# Binding an antibody Fv to (R)-mandelonitrile lyase

The surface that this antibody covered on (R)-mandelonitrile lyase from Granulicella tundricola had three parts: a loop near the N-terminus, a neighbouring strand, and a stretch of loop and strand near the C-terminus.

Target sequence: MEIKRVGSQASGKGPADWFTGTVRIDPLFQAPDPALVAGASVTFEPGARTAWHTHPLGQTLIVTAGCGWAQREGGAVEEIHPGDVVWFSPGEKHWHGAAPTTAMTHLAIQERLDGKAVDWMEHVTDEQYRR

Starting Fv: VH: QVQLVQSGAEVKKPGASVKVSCKAFGYTFTSKFIHWVRQAPGQGLEWVGWIFPGSGETNYAQKFQGRVTMTRDTSISTAYMELSRLRSDDTAVYYCARDTQDYDDLDIWGQGTMVTVSS VL: DIQMTQSPSSVSASVGDRVTIACRASESLILFFNWYQQRPGKAPQLLIYAADKLGSGVPSRFSGSGSGTDFTLTINSLQPEDFATYYCQQFQSSPRTFGGGTKLEIK

All structures and binding outcomes here were computed predictions, and none was measured in an experiment. Numbering ran sequentially along each chain. Binder residues are marked heavy or light, and unmarked residues belong to the target.

At the start, the heavy chain lay mainly along K116 to H123, the light chain covered P15, W18 and the strand around I25, and both reached D17. Each step mutated the current lead, the best design so far, and was judged against it.

## Heavy CDR2 and CDR3 along the C-terminal stretch

In step 1, heavy F52V made predicted affinity fall sharply. The phenylalanine had rested against both M121 and E122, whereas valine reached only E122. Aromatic rings pair well with methionine, and the short branched side chain probably could not span that gap. The starting design remained the current lead.

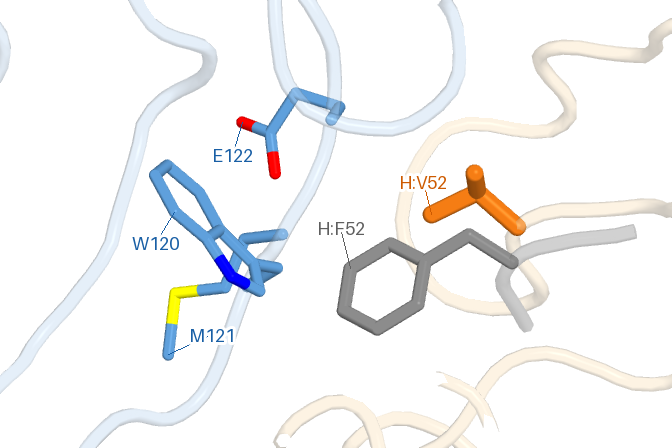
Heavy F52V, with the old side chain in gray, the new one in orange, and target W120, M121 and E122 in blue. Dashes in these pictures mark polar contacts in a single prediction; a bond that most other predictions lack is treated as absent in the text.

In step 2, the complex carrying heavy W50R and heavy Q101Y was modelled as much less tight than the current lead. Arginine formed a salt bridge with D17 but lacked tryptophan's contact with H123. Tyrosine lay against G115 and K116, giving up glutamine's contact with D119 and its hydrogen bonds to the W120 backbone. Either mutation could have caused the damage, and both were dropped.

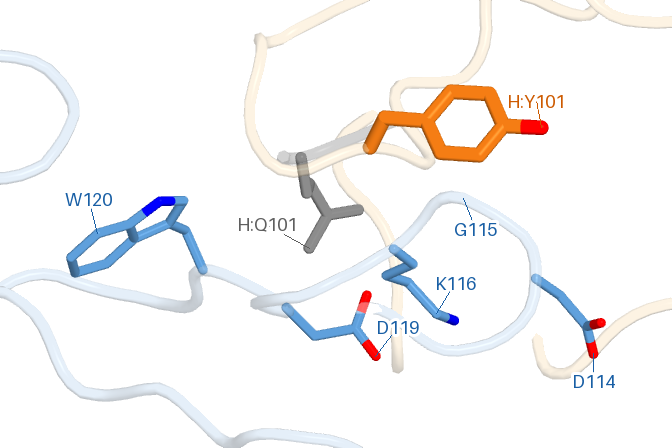
Heavy Q101Y with target G115, K116, D119 and W120.

Given heavy D102H, the step 3 variant was expected to fall short of the current lead. Histidine kept aspartate's hydrogen bond to the A117 backbone and added one to G115, but its packing moved from V118 to K116 and A117. Heavy T100 also lost its backbone bond to K116, suggesting that the larger ring disturbed the loop. Aspartate stayed.

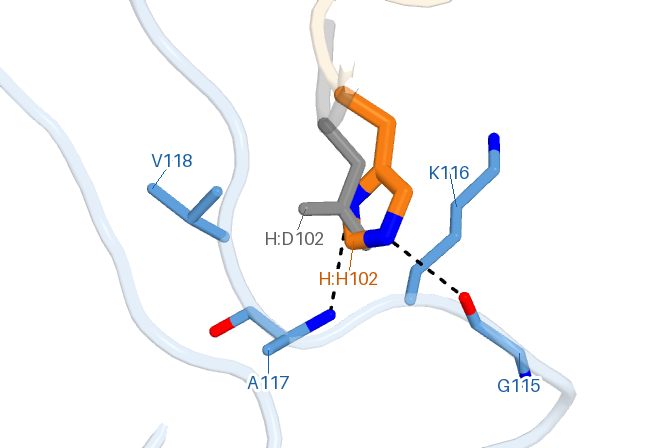
Heavy D102H beside target G115, K116, A117 and V118.

As a result of heavy E57L in step 4, computed affinity dropped steeply. Glutamate had lain against H123 and hydrogen-bonded to both its side chain and its backbone. A leucine side chain can make neither bond, which was a plausible cause, although the variant could not be placed reliably on the target. It was discarded.

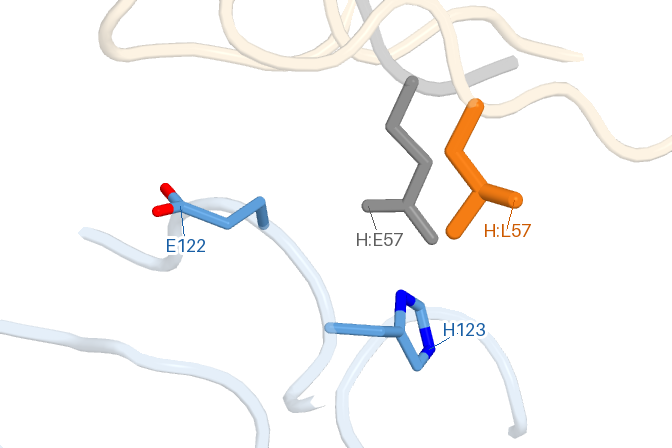
Heavy E57L with target E122 and H123.

## Light CDR2 beside the strand

In step 5, the light K53N complex was predicted to be about as tight as the current lead. Lysine's hydrogen bond to Q30 disappeared, and asparagine found no lasting partner. That bond may have been worth little, or new bonds from heavy D102 and heavy Y103 to R112 may have compensated. Lysine was retained.

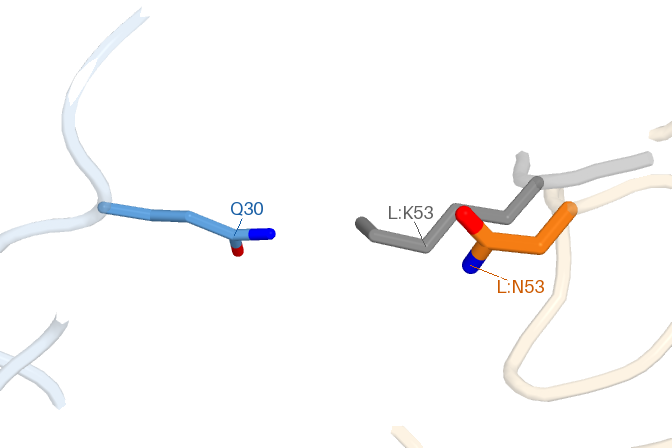
Light K53N with target Q30.

## Heavy CDR2 opposite M121 to H123

With heavy E57H, the step 6 variant was expected to fall far below the current lead. No dependable binding geometry emerged, so new contacts could not be read. Polarity alone was apparently no substitute for the carboxylate that had engaged H123, and glutamate stayed.

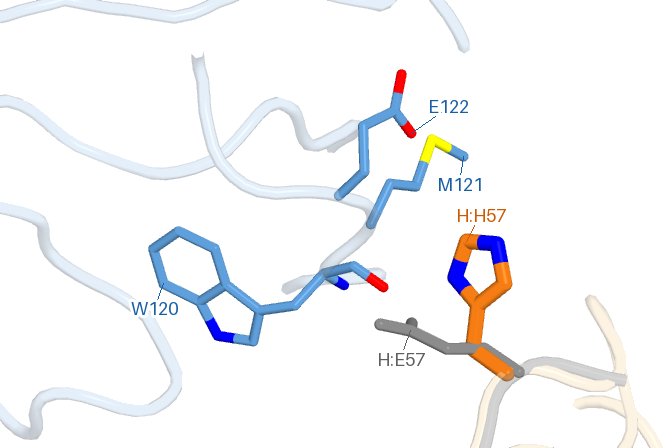
Heavy E57H near target W120, M121 and E122, with the old binder laid onto the new pose.

Heavy F52K, in step 7, greatly reduced predicted affinity and was also rejected. The position of the Fv again became uncertain. Lysine has more reach than valine, but neither offers a flat ring to M121 and E122, so the two results together suggested that the aromatic face mattered.

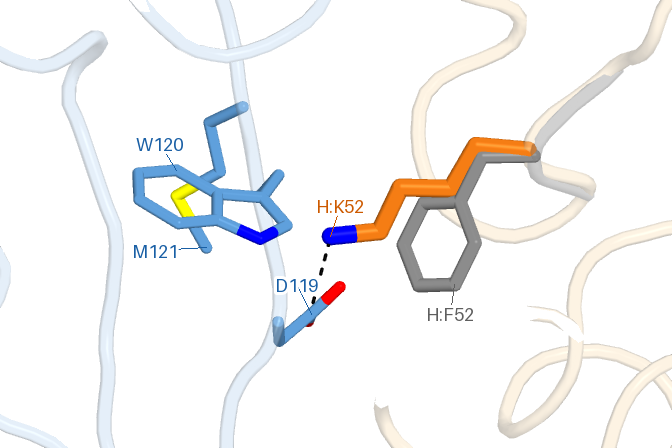
Heavy F52K near target D119, W120 and M121, with the old binder superposed on the new pose.

## The N-terminal loop and its surroundings

In step 8, the light Q92V complex was modelled as tighter than the current lead. Glutamine had only grazed the segment from G12 to P15. Valine settled against K13, and its backbone formed a hydrogen bond with that of A16. The compact side chain may have helped the two loops fit together. This variant became the current lead.

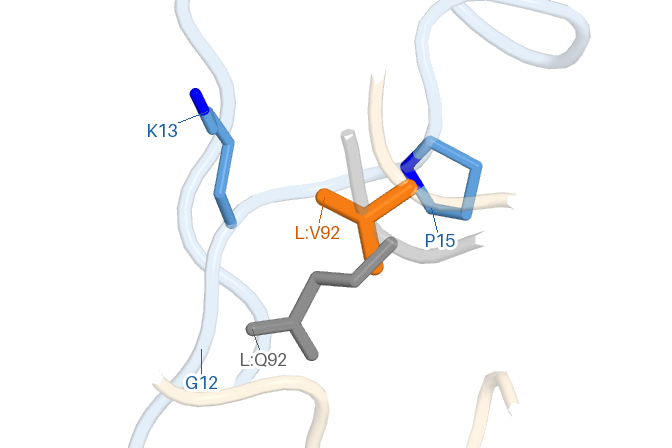
Light Q92V beside target G12, K13 and P15.

Given heavy W50N and heavy D102W, the step 9 variant was expected to trail the current lead. Asparagine scarcely reached D17, where the original tryptophan had made a hydrogen bond while also covering H123. The new heavy W102 spread over K116 to V118 and bonded to the backbone of G115 instead of A117. Their separate effects were unresolved, and neither was kept.

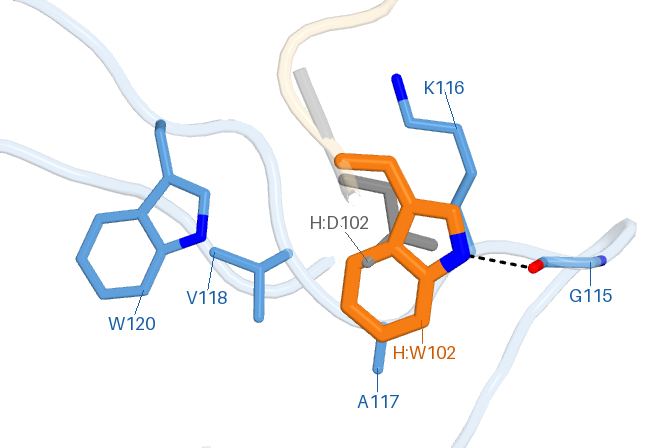
Heavy D102W with target G115, K116, A117, V118 and W120.

As a result of light E27D in step 10, computed affinity decreased. Both acids formed a salt bridge with K13, but light V92 lost its contact with that lysine, and light K53 came near the similarly charged R112. Keeping the bridge with a shorter side chain may have shifted the light chain unfavorably. Glutamate remained.

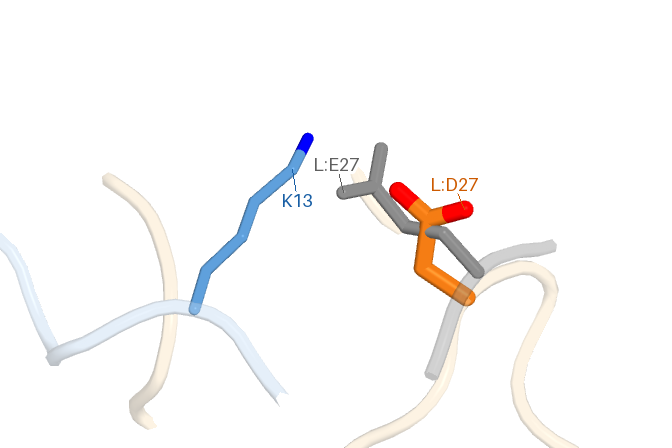
Light E27D with target K13.

In step 11, the light V92E complex was predicted to be far weaker than the current lead. Despite the nearby positive charge of K13, glutamate formed no salt bridge and merely brushed P15. Valine's K13 contact and A16 backbone bond vanished, as did heavy CDR3 backbone bonds to K116 and W120. An unpaired charge seemed poorly accommodated here, and valine stayed.

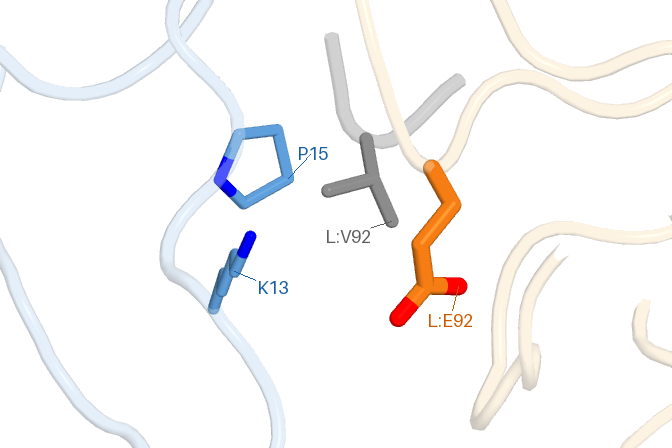
Light V92E beside target K13 and P15.

## Contacts around K116 and P27

With heavy T100S and light L31Y, the step 12 variant was expected to surpass the current lead slightly. Serine preserved threonine's backbone bond to K116. Tyrosine lay against P27, whereas leucine had made no consistent contact, and heavy D104 gained packing against W18. Rings stack well on proline, but neither mutation was tested alone, so the credit could not be divided. Both entered the current lead.

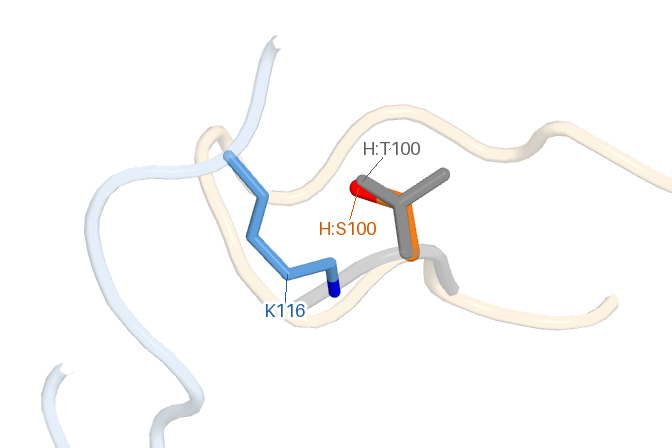
Heavy T100S with target K116.

After heavy K32Y in step 13, predicted affinity held about level. The mutation removed a positive charge close to K116, though tyrosine hardly reached that residue. Any relief of repulsion may have been offset by the loss of the main-chain bond between heavy Q101 and W120. The current lead was unchanged.

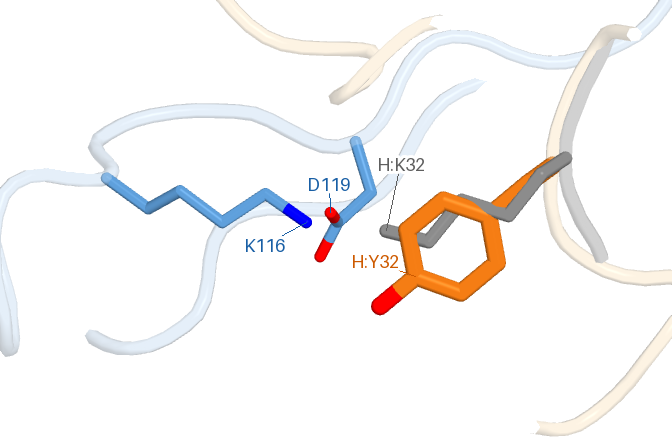
Heavy K32Y with target K116 and D119.

## Light CDR3 against K13 and P15

In step 14, the light V92P complex was computed to be less tight than the current lead. Proline kept the backbone bond to A16 but leaned on P15 instead of K13, and heavy D104 no longer packed against W18. Its rigid ring may have altered how the loop sat, even with that bond intact. It was set aside.

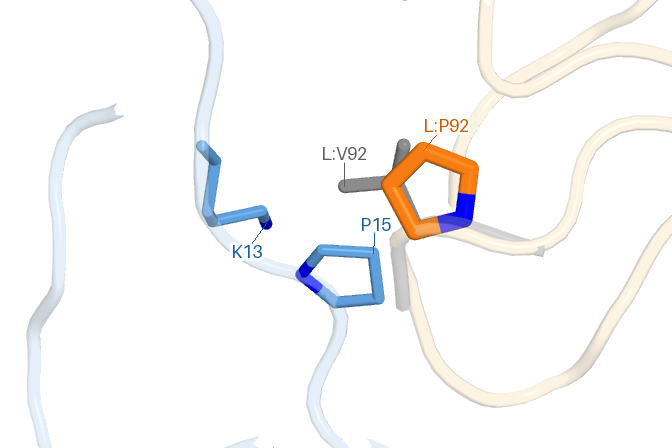
Light V92P beside target K13 and P15.

Given light V92L, the step 15 variant was expected to roughly equal the current lead. Leucine touched both K13 and P15 and preserved the A16 bond. Meanwhile, heavy CDR3 gained a salt bridge to K116 but lost main-chain bonds. There appeared to be room for a larger nonpolar side chain without any net benefit, so valine stayed.

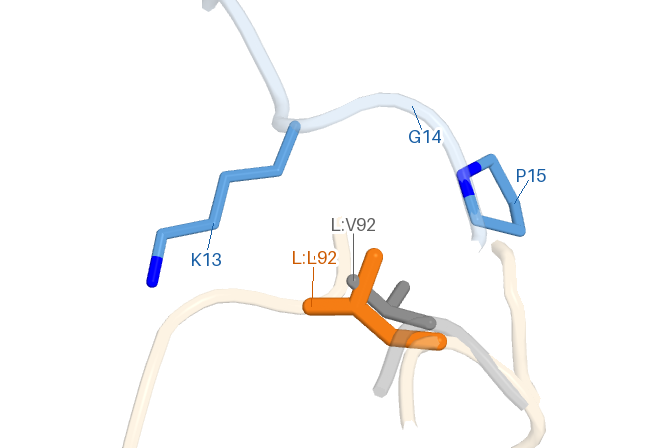
Light L92 replacing light V92 beside target K13, G14 and P15.

## Heavy CDR1 and CDR2 at the C-terminal strand

Heavy E57S, in step 16, lowered modelled affinity and was not kept. Serine made no stable contact, so the bonds to H123 were gone. Neighbouring contacts went too: heavy F33 with M121, heavy W50 with H123, and heavy S55 with E122. Taken with leucine and histidine, this suggested that glutamate's reach and hydrogen bonding secured the whole patch.

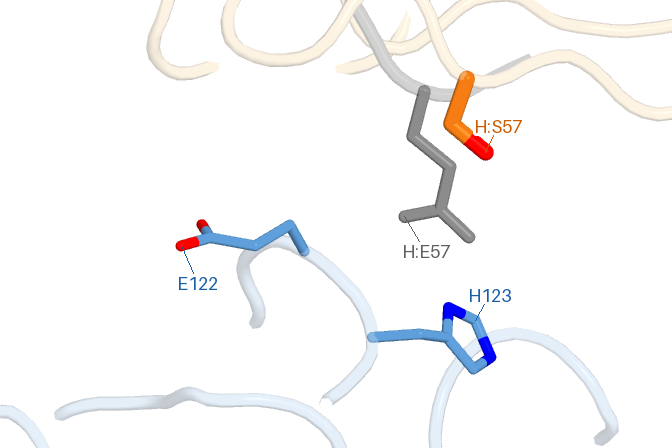
Heavy E57S with target E122 and H123.

In step 17, the heavy F33H complex was predicted to be slightly tighter than the current lead. Histidine rested on M121 just as phenylalanine had, while light V92 lost its contact with K13. A smaller, more polar ring evidently fitted, but these contacts did not explain the gain. The mutation was carried forward.

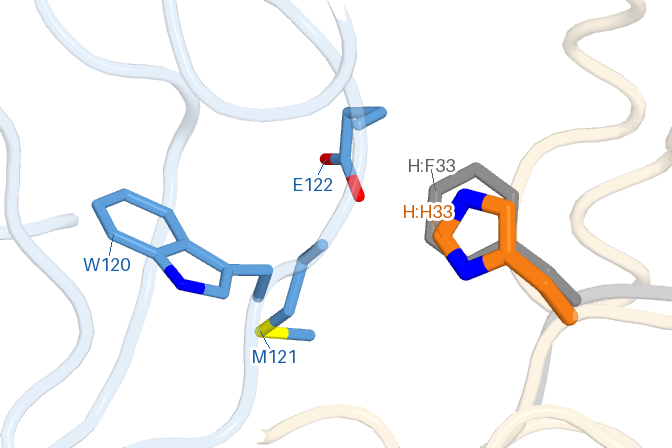
Heavy F33H with target W120, M121 and E122.

## Light CDR1 and CDR3

With light F33L and light V92Q, the step 18 variant was expected to bind about as well as the current lead. Neither residue at light position 33 engaged the target steadily. The restored glutamine now touched K13 and kept the A16 backbone bond, although light E27 lost its salt bridge. Valine was therefore not essential for that backbone bond in this altered setting. Neither mutation was adopted.

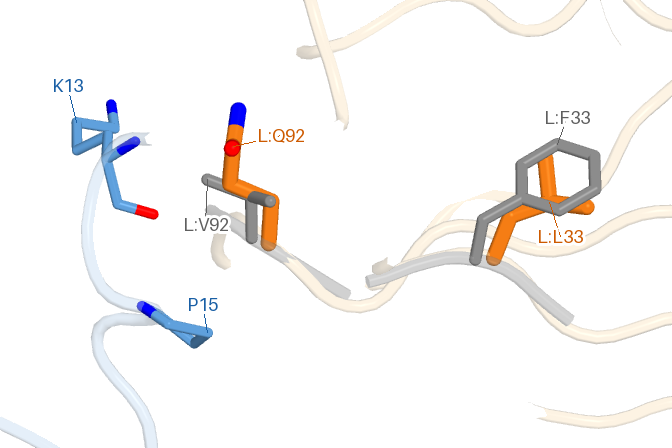
Light V92Q and light F33L with target K13 and P15.

## The whole interface

The best design was the one from step 17, carrying heavy F33H, heavy T100S, light L31Y and light Q92V. It was predicted to bind far better than the starting Fv, and its interface was modelled with confidence.

Final Fv: VH: QVQLVQSGAEVKKPGASVKVSCKAFGYTFTSKHIHWVRQAPGQGLEWVGWIFPGSGETNYAQKFQGRVTMTRDTSISTAYMELSRLRSDDTAVYYCARDSQDYDDLDIWGQGTMVTVSS VL: DIQMTQSPSSVSASVGDRVTIACRASESLIYFFNWYQQRPGKAPQLLIYAADKLGSGVPSRFSGSGSGTDFTLTINSLQPEDFATYYCQQFVSSPRTFGGGTKLEIK

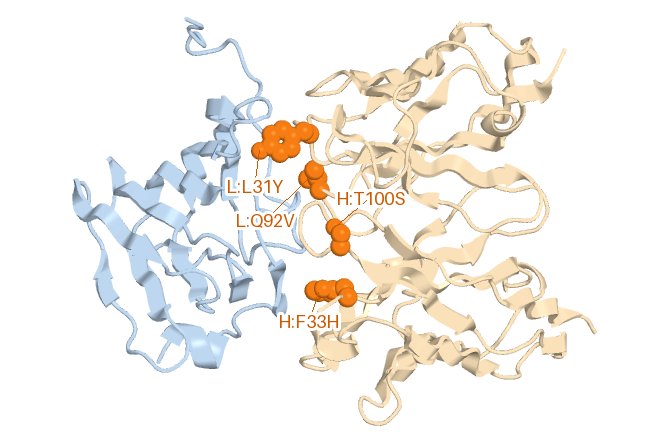
The final complex, with the target in pale blue, the binder in pale orange, and side chains that differ from the start as orange spheres.

Along M121 to H123, the predictions favored an aromatic ring at heavy 52, glutamate at heavy 57, and histidine by a small margin at heavy 33. Heavy CDR3 followed the target's backbone from K116 to W120, with a small hydroxyl residue at heavy 100, glutamine at heavy 101 and aspartate at heavy 102. Heavy W50 spanned D17 and H123, though the case for keeping it and heavy Q101 rested on paired mutations.

On the light chain, the predictions favored glutamate at position 27 to reach K13, and an uncharged residue such as valine or leucine at position 92 alongside the A16 backbone. Light Y31 on P27 belonged to a mildly favorable pair. Light I30, light F32 and light F91 covered the nonpolar surface of P15, W18, I25 and P27, and light R96 paired with D17, but these binder positions were never varied.

The changes to avoid, by the same predictions, were removing the ring at heavy 52, replacing the glutamate at heavy 57, putting a bulky ring at heavy 102, shortening the acid at light 27, and placing glutamate or proline at light 92.